Engineer: The site on this bacterial HPt domain-containing protein mixes greasy helical surface with polar side chains and a short loop. How does a binder cover the hydrocarbon without stranding polar groups away from water? The binder here is a 93-residue minibinder.

Target: MSDTLSVLDQNLAIQVVSGNKKLADDLLVMLIKELPEYTQDIQEELQNNNREELRKIIHKLHGGLRYVGAPALMDIVSRTDIELFELSDEQLKLNITRIYQEIDRLIKEEKYSKTQS

Starting binder: MSRRRRRALSPEDEELNEALVELLAEQLEEIIEQISDPFERLFLKEVIKQARNFSNKLLLQILSVLIKGRASGASKSEVIYKILKVIQRDFQQ

Predicted starting complex, target first:
């Protein structure tokens, strides 16, 4: 499967900010600090069957991902954002499970990259 | 190549660059005052900081995105993302 997107793409992150590596790192750290709250908010609105509020949360997460190099998380978040109102309940839960998985992978990968620096 | 520096630095090109940088900074600062998203704000602040390093071609491309966005009623978030794409493409070249 050639669709195995990278968890973290440092070249992509740097391109977003015109070569400013310090800012690219700061934006990634800023996003990662927000991810636990996103997870909590997504779970709450999913349990409440509130697709309107869930869409707002997913859309905001999608927006933040534009500024970092996280292709794997971006892929599932962007597709979920676009398709939010067309997905069945079962399909939505599958997408959100994948979002949780990719969030966890990104947090772990960023932590690993810090220890390599 | 003893004449490169004298003729390569046209006063008109330098004056245009300064005007475009000032105009872009004014336009982006107005947007920054109207948005709350910290990623968008940090990105736009970096664009303002880097503007004096941008070519006149790139500055005109960014300003074109702003003008077209206003004319079409595009959201600020979409306009900012288009600016990001223009800069990203320029960096790749």
């Amino acid at each position: 499967m050639s669709d195995t997107l990278s968890v973290l793409d440092q070249n992509l992150a740097i391109q977003v900010v015109s070569g400013n590596k310090k800012l690219a790192d700061d934006l990634l750290v800023m996003l990662i600090k927000e991810l636990p709250e996103y997870t909590q908010d997504i779970q709450e609105e999913l349990q409440n069957n509130n697709r309107e509020e869930l869409r707002k949360i997913i859309h905001k997460l999608h927006g933040g991902l534009r500024y970092v190099g996280a292709p794997a998380l971006m892929d599932i978040v962007s597709r979920t954002d676009i398709e939010l109102f067309e997905l069945s309940d079962e399909q939505l839960k599958l997408n959100i499970t994948r979002i949780y998985q990719e969030i966890d992978r990104l947090i772990k990968e960023e932590k690993y990259s810090k220890t390599q620096s | 190549m003893s004449r490169r520096r004298r003729r390569a630095l046209s006063p008109e090109d330098e004056e245009l660059n300064e005007a475009l940088v000032e105009l872009l900074a004014e336009q982006l600062e107005e947007i920054i005052e109207q948005i709350s998203d910290p990623f968008e704000r940090l990105f736009l602040k970096e664009v303002i900081k880097q503007a004096r390093n941008f070519s006149n071609k790139l500055l005109l491309q960014i300003l074109s995105v702003l003008i077209k966005g206003r004319a079409s009623g595009a959201s600020k978030s979409e306009v900012i993302y288009k600016i990001l794409k223009v800069i990203q493409r320029d960096f790749q070249q």

Analyst: That depends on the fit of individual side chains. All structures and binding outcomes here are model predictions, not assay measurements. At the start, binder helix 2 lies against target L23, L27, M30, L31 and Y67, while helix 4 reaches from target R66 to Q15 and the S18 loop. Each design makes changes to the parent, the best binder so far.

Engineer: What does E40I/F43N do in helix 2?

Analyst: Predicted affinity decreases. Both original side chains rest against target Y67. Isoleucine removes a charge, and asparagine replaces an aromatic ring with a small amide. Lost ring contact may matter, but the variant has no reliable placement and the two effects cannot be separated.

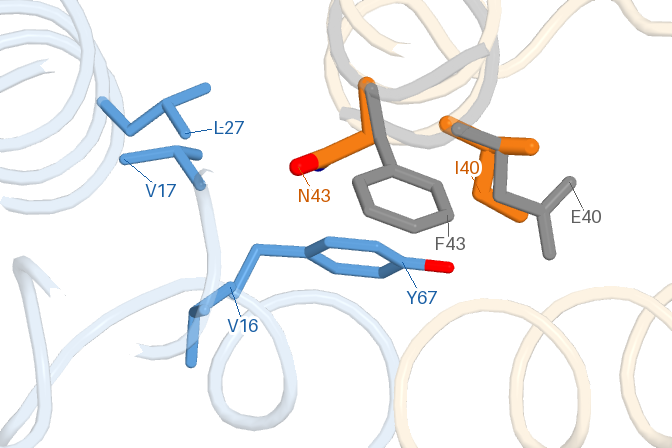
E40I/F43N overlaid on the parent's pose near target V16, V17, L27 and Y67, with old side chains gray, new ones orange and target residues blue. Throughout, dashed lines are the polar contacts of just the one model drawn; only those that persist from model to model count as bonds in the text.

Engineer: And F39H/F54M/F91Y?

Analyst: A large predicted loss. In the parent, binder F39 touches target L27, M30, L31, E34, G64 and Y67, loop residue F54 grazes target S18, and F91 in helix 4 covers target Q15, S18 and G19. The variant's position is uncertain, and any of the three changes could contribute.

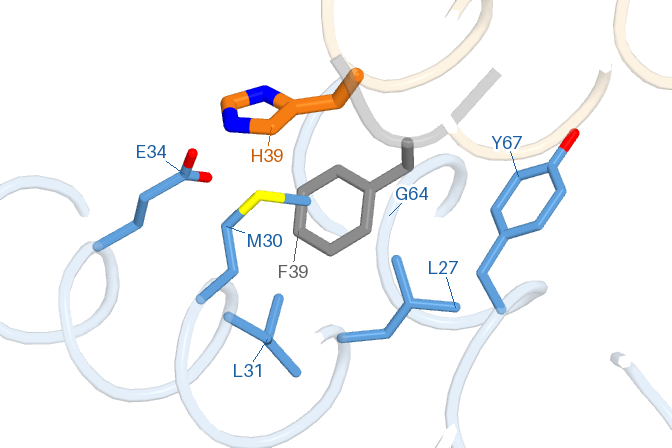
F39H overlaid on the parent's pose, with target L27, M30, L31 and Y67.

Engineer: What about F39H/Q92R?

Analyst: Predicted affinity drops sharply, with no dependable binding mode. Binder Q92, on helix 4, hydrogen-bonds to target Q15 in the parent, and arginine is a longer, charged donor. The shared F39H is a suspect, since it puts a polar ring in mostly oily surroundings, but it has not appeared alone.

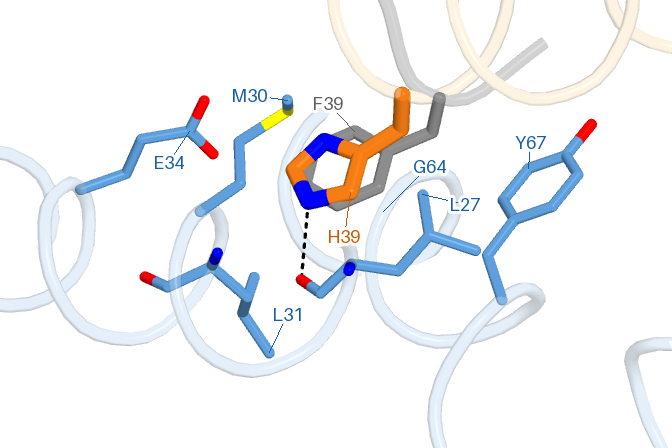
F39H among target L27, M30, L31 and Y67.

Engineer: How does E40D fare?

Analyst: The predicted effect is negative. Where glutamate lies against target Y67, the shorter aspartate hydrogen-bonds to it and forms a salt bridge with target R66. Binder L42 also reaches target L23. However, binder E46 loses its packing against target N20, and binder Q92 its hydrogen bond to target Q15. The new polar pairs apparently fail to repay what is lost elsewhere.

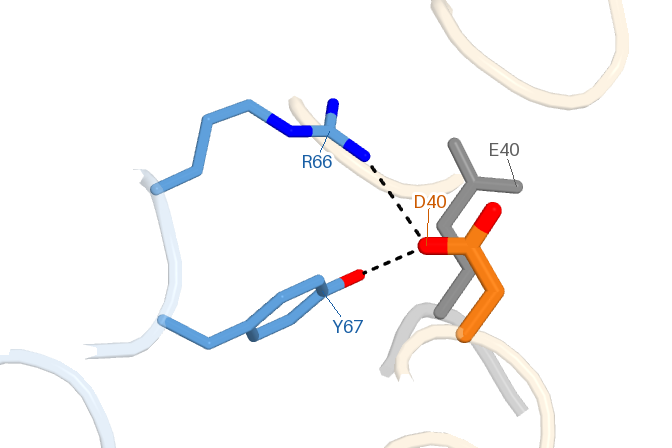
E40D beside target R66 and Y67.

Engineer: Take E78D/F91Y, both on helix 4.

Analyst: Predicted affinity increases, and this becomes the parent. Binder E78 has no consistent partner, whereas D78 just reaches target R66. Y91 covers target Q15, S18 and G19 as phenylalanine does, and its hydroxyl plausibly suits that polar surface. Binder Q50 also gains a hydrogen bond to the backbone of target V17. Neither change can claim the gain alone.

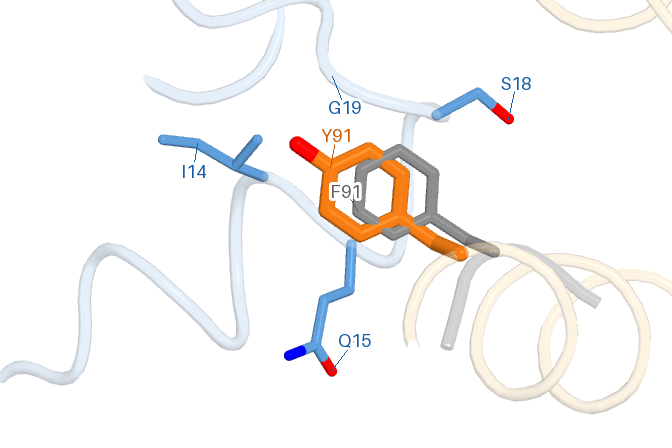
F91Y with target I14, Q15, S18 and G19.

Engineer: What comes of E40Q/L42A/Q92Y?

Analyst: The predicted loss is large, and the complex is poorly defined. Alanine removes most of the helix 2 leucine that meets target L27 and M30, possibly leaving a gap. The other changes neutralize the acid beside target Y67 and replace the amide bonded to target Q15, so the cause stays open.

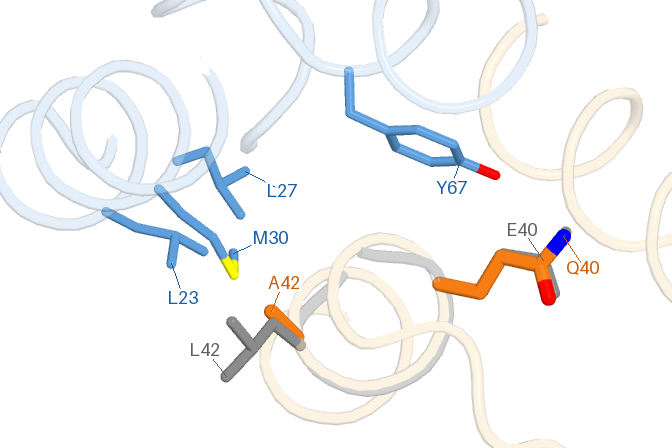
L42A and E40Q near target L23, L27, M30 and Y67.

Engineer: And F39H by itself?

Analyst: Predicted affinity decreases steeply. Histidine keeps the phenylalanine's neighbors except target E34. Binder Q88 gains a hydrogen bond to the backbone of target V16, but binder Q50 loses its bond to V17, and contacts with target N20 and Q15 go too. A smaller, polar ring probably fills this hydrophobic pocket poorly and costs more to strip of water. This change could account for both earlier losses that include it.

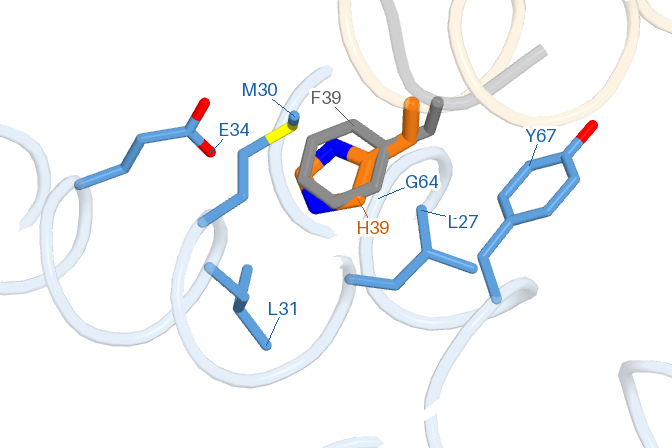
F39H with target L27, M30, L31, E34, G64 and Y67.

Engineer: What does S77E do on helix 4?

Analyst: It brings a predicted gain and is carried forward. Serine only brushes target R66, while glutamate forms a salt bridge with it and hydrogen-bonds to target H59. Binder Q50 also settles against target S18 and bonds to its backbone. The added reach and negative charge seem well matched to this basic patch.

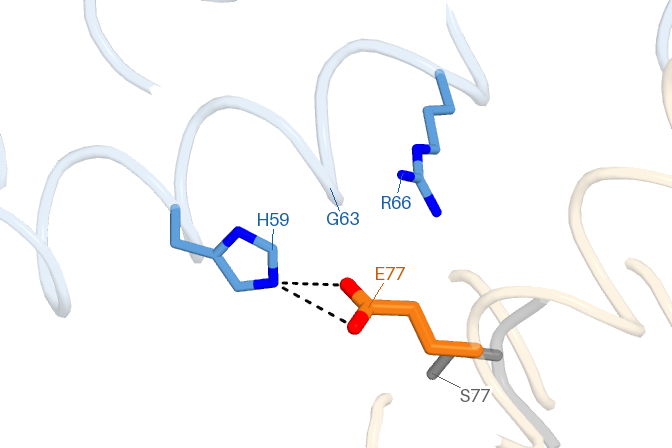
S77E near target H59, G63 and R66.

Engineer: How about E40F/Q50Y?

Analyst: The predicted effect is strongly negative. In the parent, binder E40 rests on target Y67, and Q50, further along helix 2, bonds to the backbone of target V17 and S18. Two bulky rings could crowd these spots, and tyrosine cannot copy the amide's bonding geometry. With no trustworthy structure for the variant, that remains conjecture.

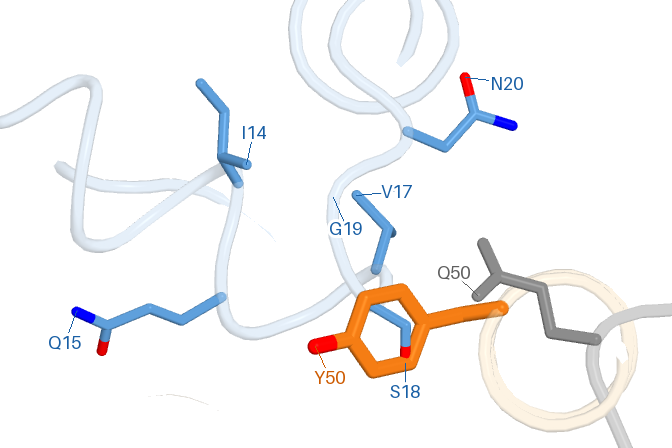
Q50Y overlaid on the parent's pose beside target V17, S18, G19 and N20.

Engineer: What happens with F39Y/I87K?

Analyst: Predicted affinity falls a long way, and the binder's placement is unresolved. Tyrosine adds a hydroxyl to the ring in the hydrophobic pocket. Lysine puts a charge on helix 4 where isoleucine skims target Q15, V16 and S18. Either group might be costly to bury.

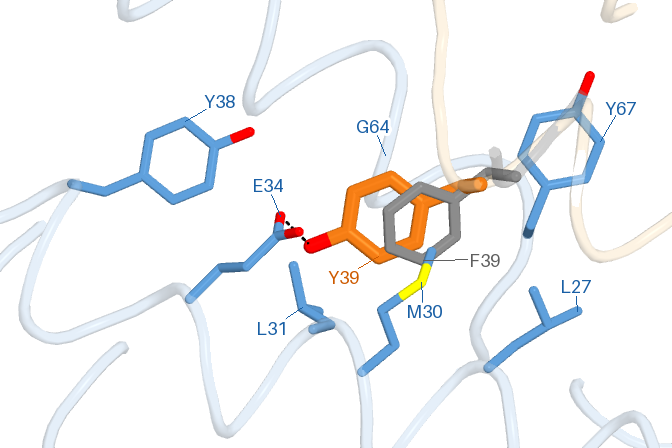
F39Y with target L27, M30, L31, E34 and Y67.

Engineer: Consider L42I/L84V/Q92R.

Analyst: The predicted effect is positive, making this the parent. Binder I42 keeps target L27 and M30 and adds L23. On helix 4, the smaller V84 retains target V16 and Y67, and R92 preserves the hydrogen bond to target Q15. Binder F54 and I87 close in on target S18, though binder P38 leaves target M30. The branched side chains may seat the helices better, but no single change is isolated.

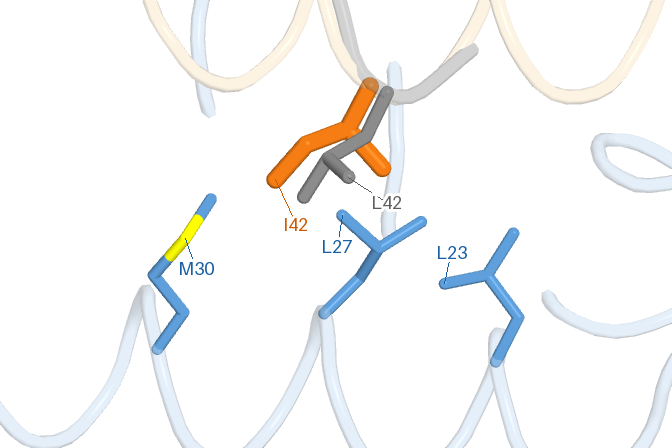
L42I against target L23, L27 and M30.

Engineer: What is the effect of Y81A?

Analyst: A large predicted loss. Binder Y81, on helix 4, lies against target R66, and an aromatic face can support both the hydrocarbon stem and the charged tip of arginine. Alanine offers almost none of that surface, which may be why no convincing complex emerges.

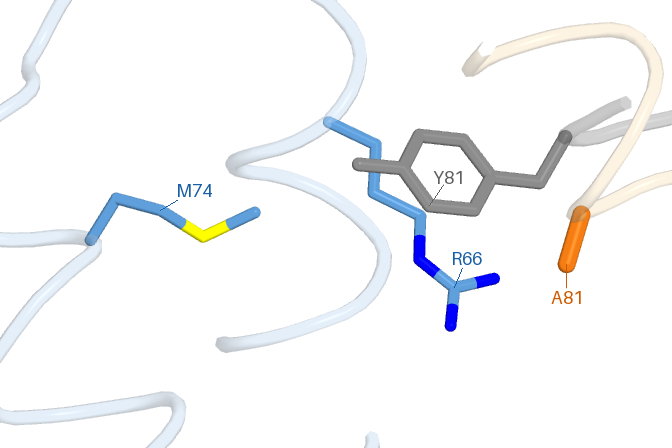
Y81A overlaid on the parent's pose near target R66 and M74.

Engineer: And F39D?

Analyst: Predicted affinity decreases greatly. Aspartate holds none of the phenylalanine's contacts steadily, and the binder adopts a different pose. A small, charged side chain is presumably a poor match for a pocket lined with leucine and methionine, with the acidic target E34 at its edge.

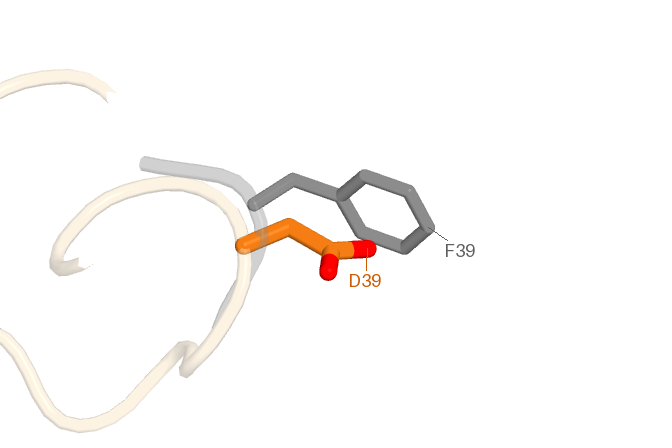
F39D with the parent overlaid on the variant's pose and no target residue near enough to draw.

Engineer: How does F39W compare?

Analyst: It gives a predicted loss, milder than with histidine or aspartate. Tryptophan keeps the same neighbors apart from target E34, but binder E40 comes off target Y67, and binder Q50 and I87 lose interactions with target S18. The larger ring seems greasy enough for the pocket, yet may push the rest of the interface out of register.

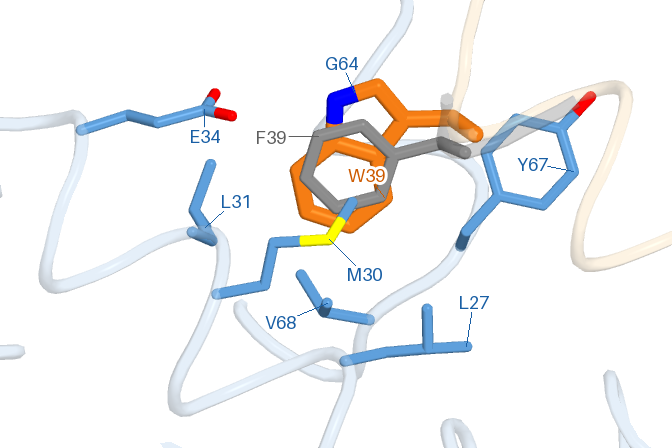
F39W among target L27, M30, L31, Y67 and V68.

Engineer: What about F39W/Y81D?

Analyst: Here the predicted effect is heavily negative, with no well-defined complex. Since F39W alone costs less, Y81D probably adds to the loss. Aspartate could in principle pair with target R66, but like alanine it gives up the ring that lies against that arginine.

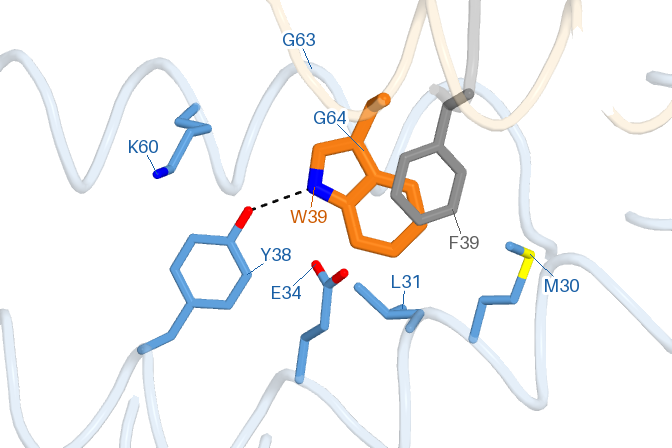
F39W near target M30, L31, E34, K60 and G64.

Engineer: What does D37N/Q88V do?

Analyst: Predicted affinity increases, and both changes join the parent. In the loop before helix 2, D37 has no regular partner, while neutral N37 lightly touches target G63 and G64. On helix 4, V88 keeps glutamine's contacts with target Q15 and V16 and adds L12, a plausible hydrophobic match. Binder D78 takes over the salt bridge to target R66 from E77, which now hydrogen-bonds to that arginine through a backbone group. Some contact with target S18 is lost, and the credit cannot be divided.

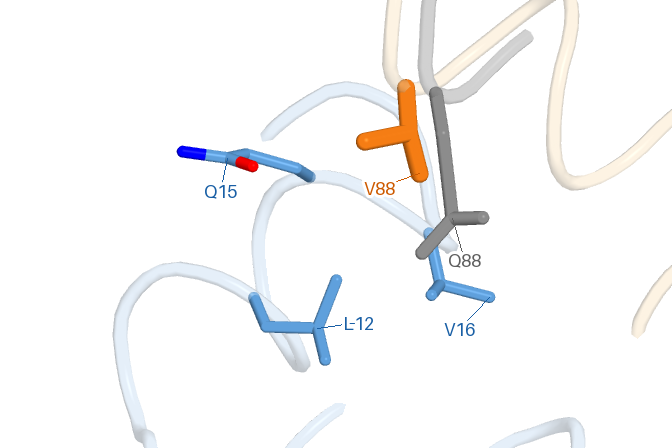
Q88V with target L12, Q15 and V16.

Engineer: And F39Y/V84Y?

Analyst: A steep predicted loss follows, leaving the arrangement uncertain. The pocket again receives a hydroxyl, and a bulky ring replaces the valine against target V16 and Y67. Crowding is plausible at either place. Both designs containing F39Y lose heavily, but each carries a second change.

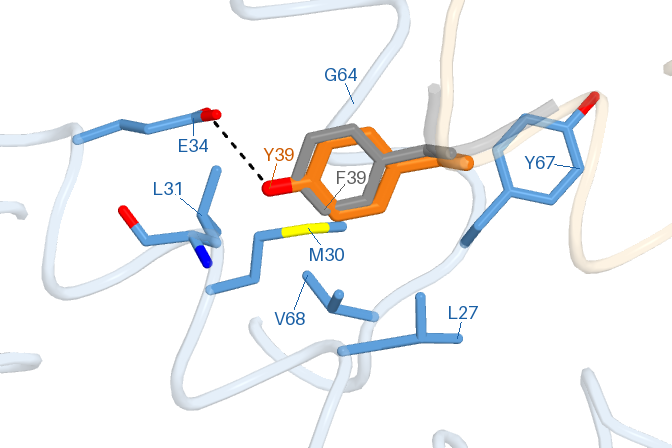
F39Y among target L27, M30, L31, G64 and Y67.

Engineer: What follows from R3A/F54I/L63Q?

Analyst: Predicted affinity decreases markedly. Neither binder position 3, near the N-terminus, nor 63, in helix 3, contacts the target steadily before or after. I54 loses the phenylalanine's contact with target S18. The pose shifts, bringing binder N37 and F43 to target G63 and V17 but weakening contact with target V16, N20 and L23. L63Q might also disturb the binder's own core, and the contacts do not settle the cause.

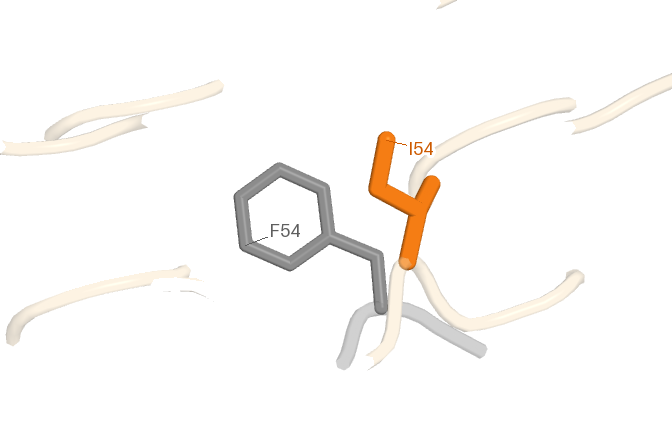
F54I with the parent overlaid on the variant's pose and no target residue near enough to draw.

Engineer: Which design is best overall?

Analyst: The one carrying D37N/L42I/S77E/E78D/L84V/Q88V/F91Y/Q92R. Its predicted affinity is far above the starting binder's, and its interface is modelled with confidence.

Final binder: MSRRRRRALSPEDEELNEALVELLAEQLEEIIEQISNPFERIFLKEVIKQARNFSNKLLLQILSVLIKGRASGASKEDVIYKIVKVIVRDYRQ

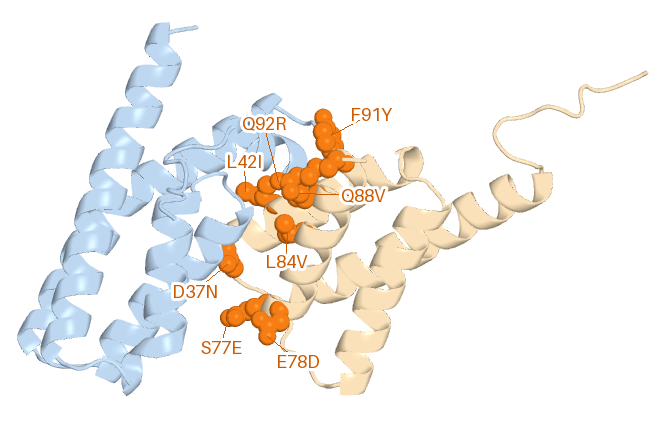
The whole final complex, with the target pale blue, the binder pale orange and side chains that differ from the start as orange spheres.

Engineer: So what does this target want from a binder?

Analyst: The predictions favor phenylalanine at binder position 39, in the pocket formed by target L27, M30, L31 and Y67, and an aromatic ring at 81 against target R66. They also favor glutamate at 77 near target H59 and R66, and keeping glutamate over aspartate at 40. Single changes support each of these.

With less certainty, they favor compact hydrophobic side chains at binder 42, 84 and 88, over target L23, V16 and L12, and aspartate at 78 for target R66. The best design also keeps rings at 43, 54 and 91, E46 bonded to target N20, Q50 beside target S18, and a hydrogen-bond donor at 92 for target Q15.

They argue against polarity, charge or extra bulk at 39, against stripping the ring from 81, and against adding a salt bridge at the expense of contacts elsewhere.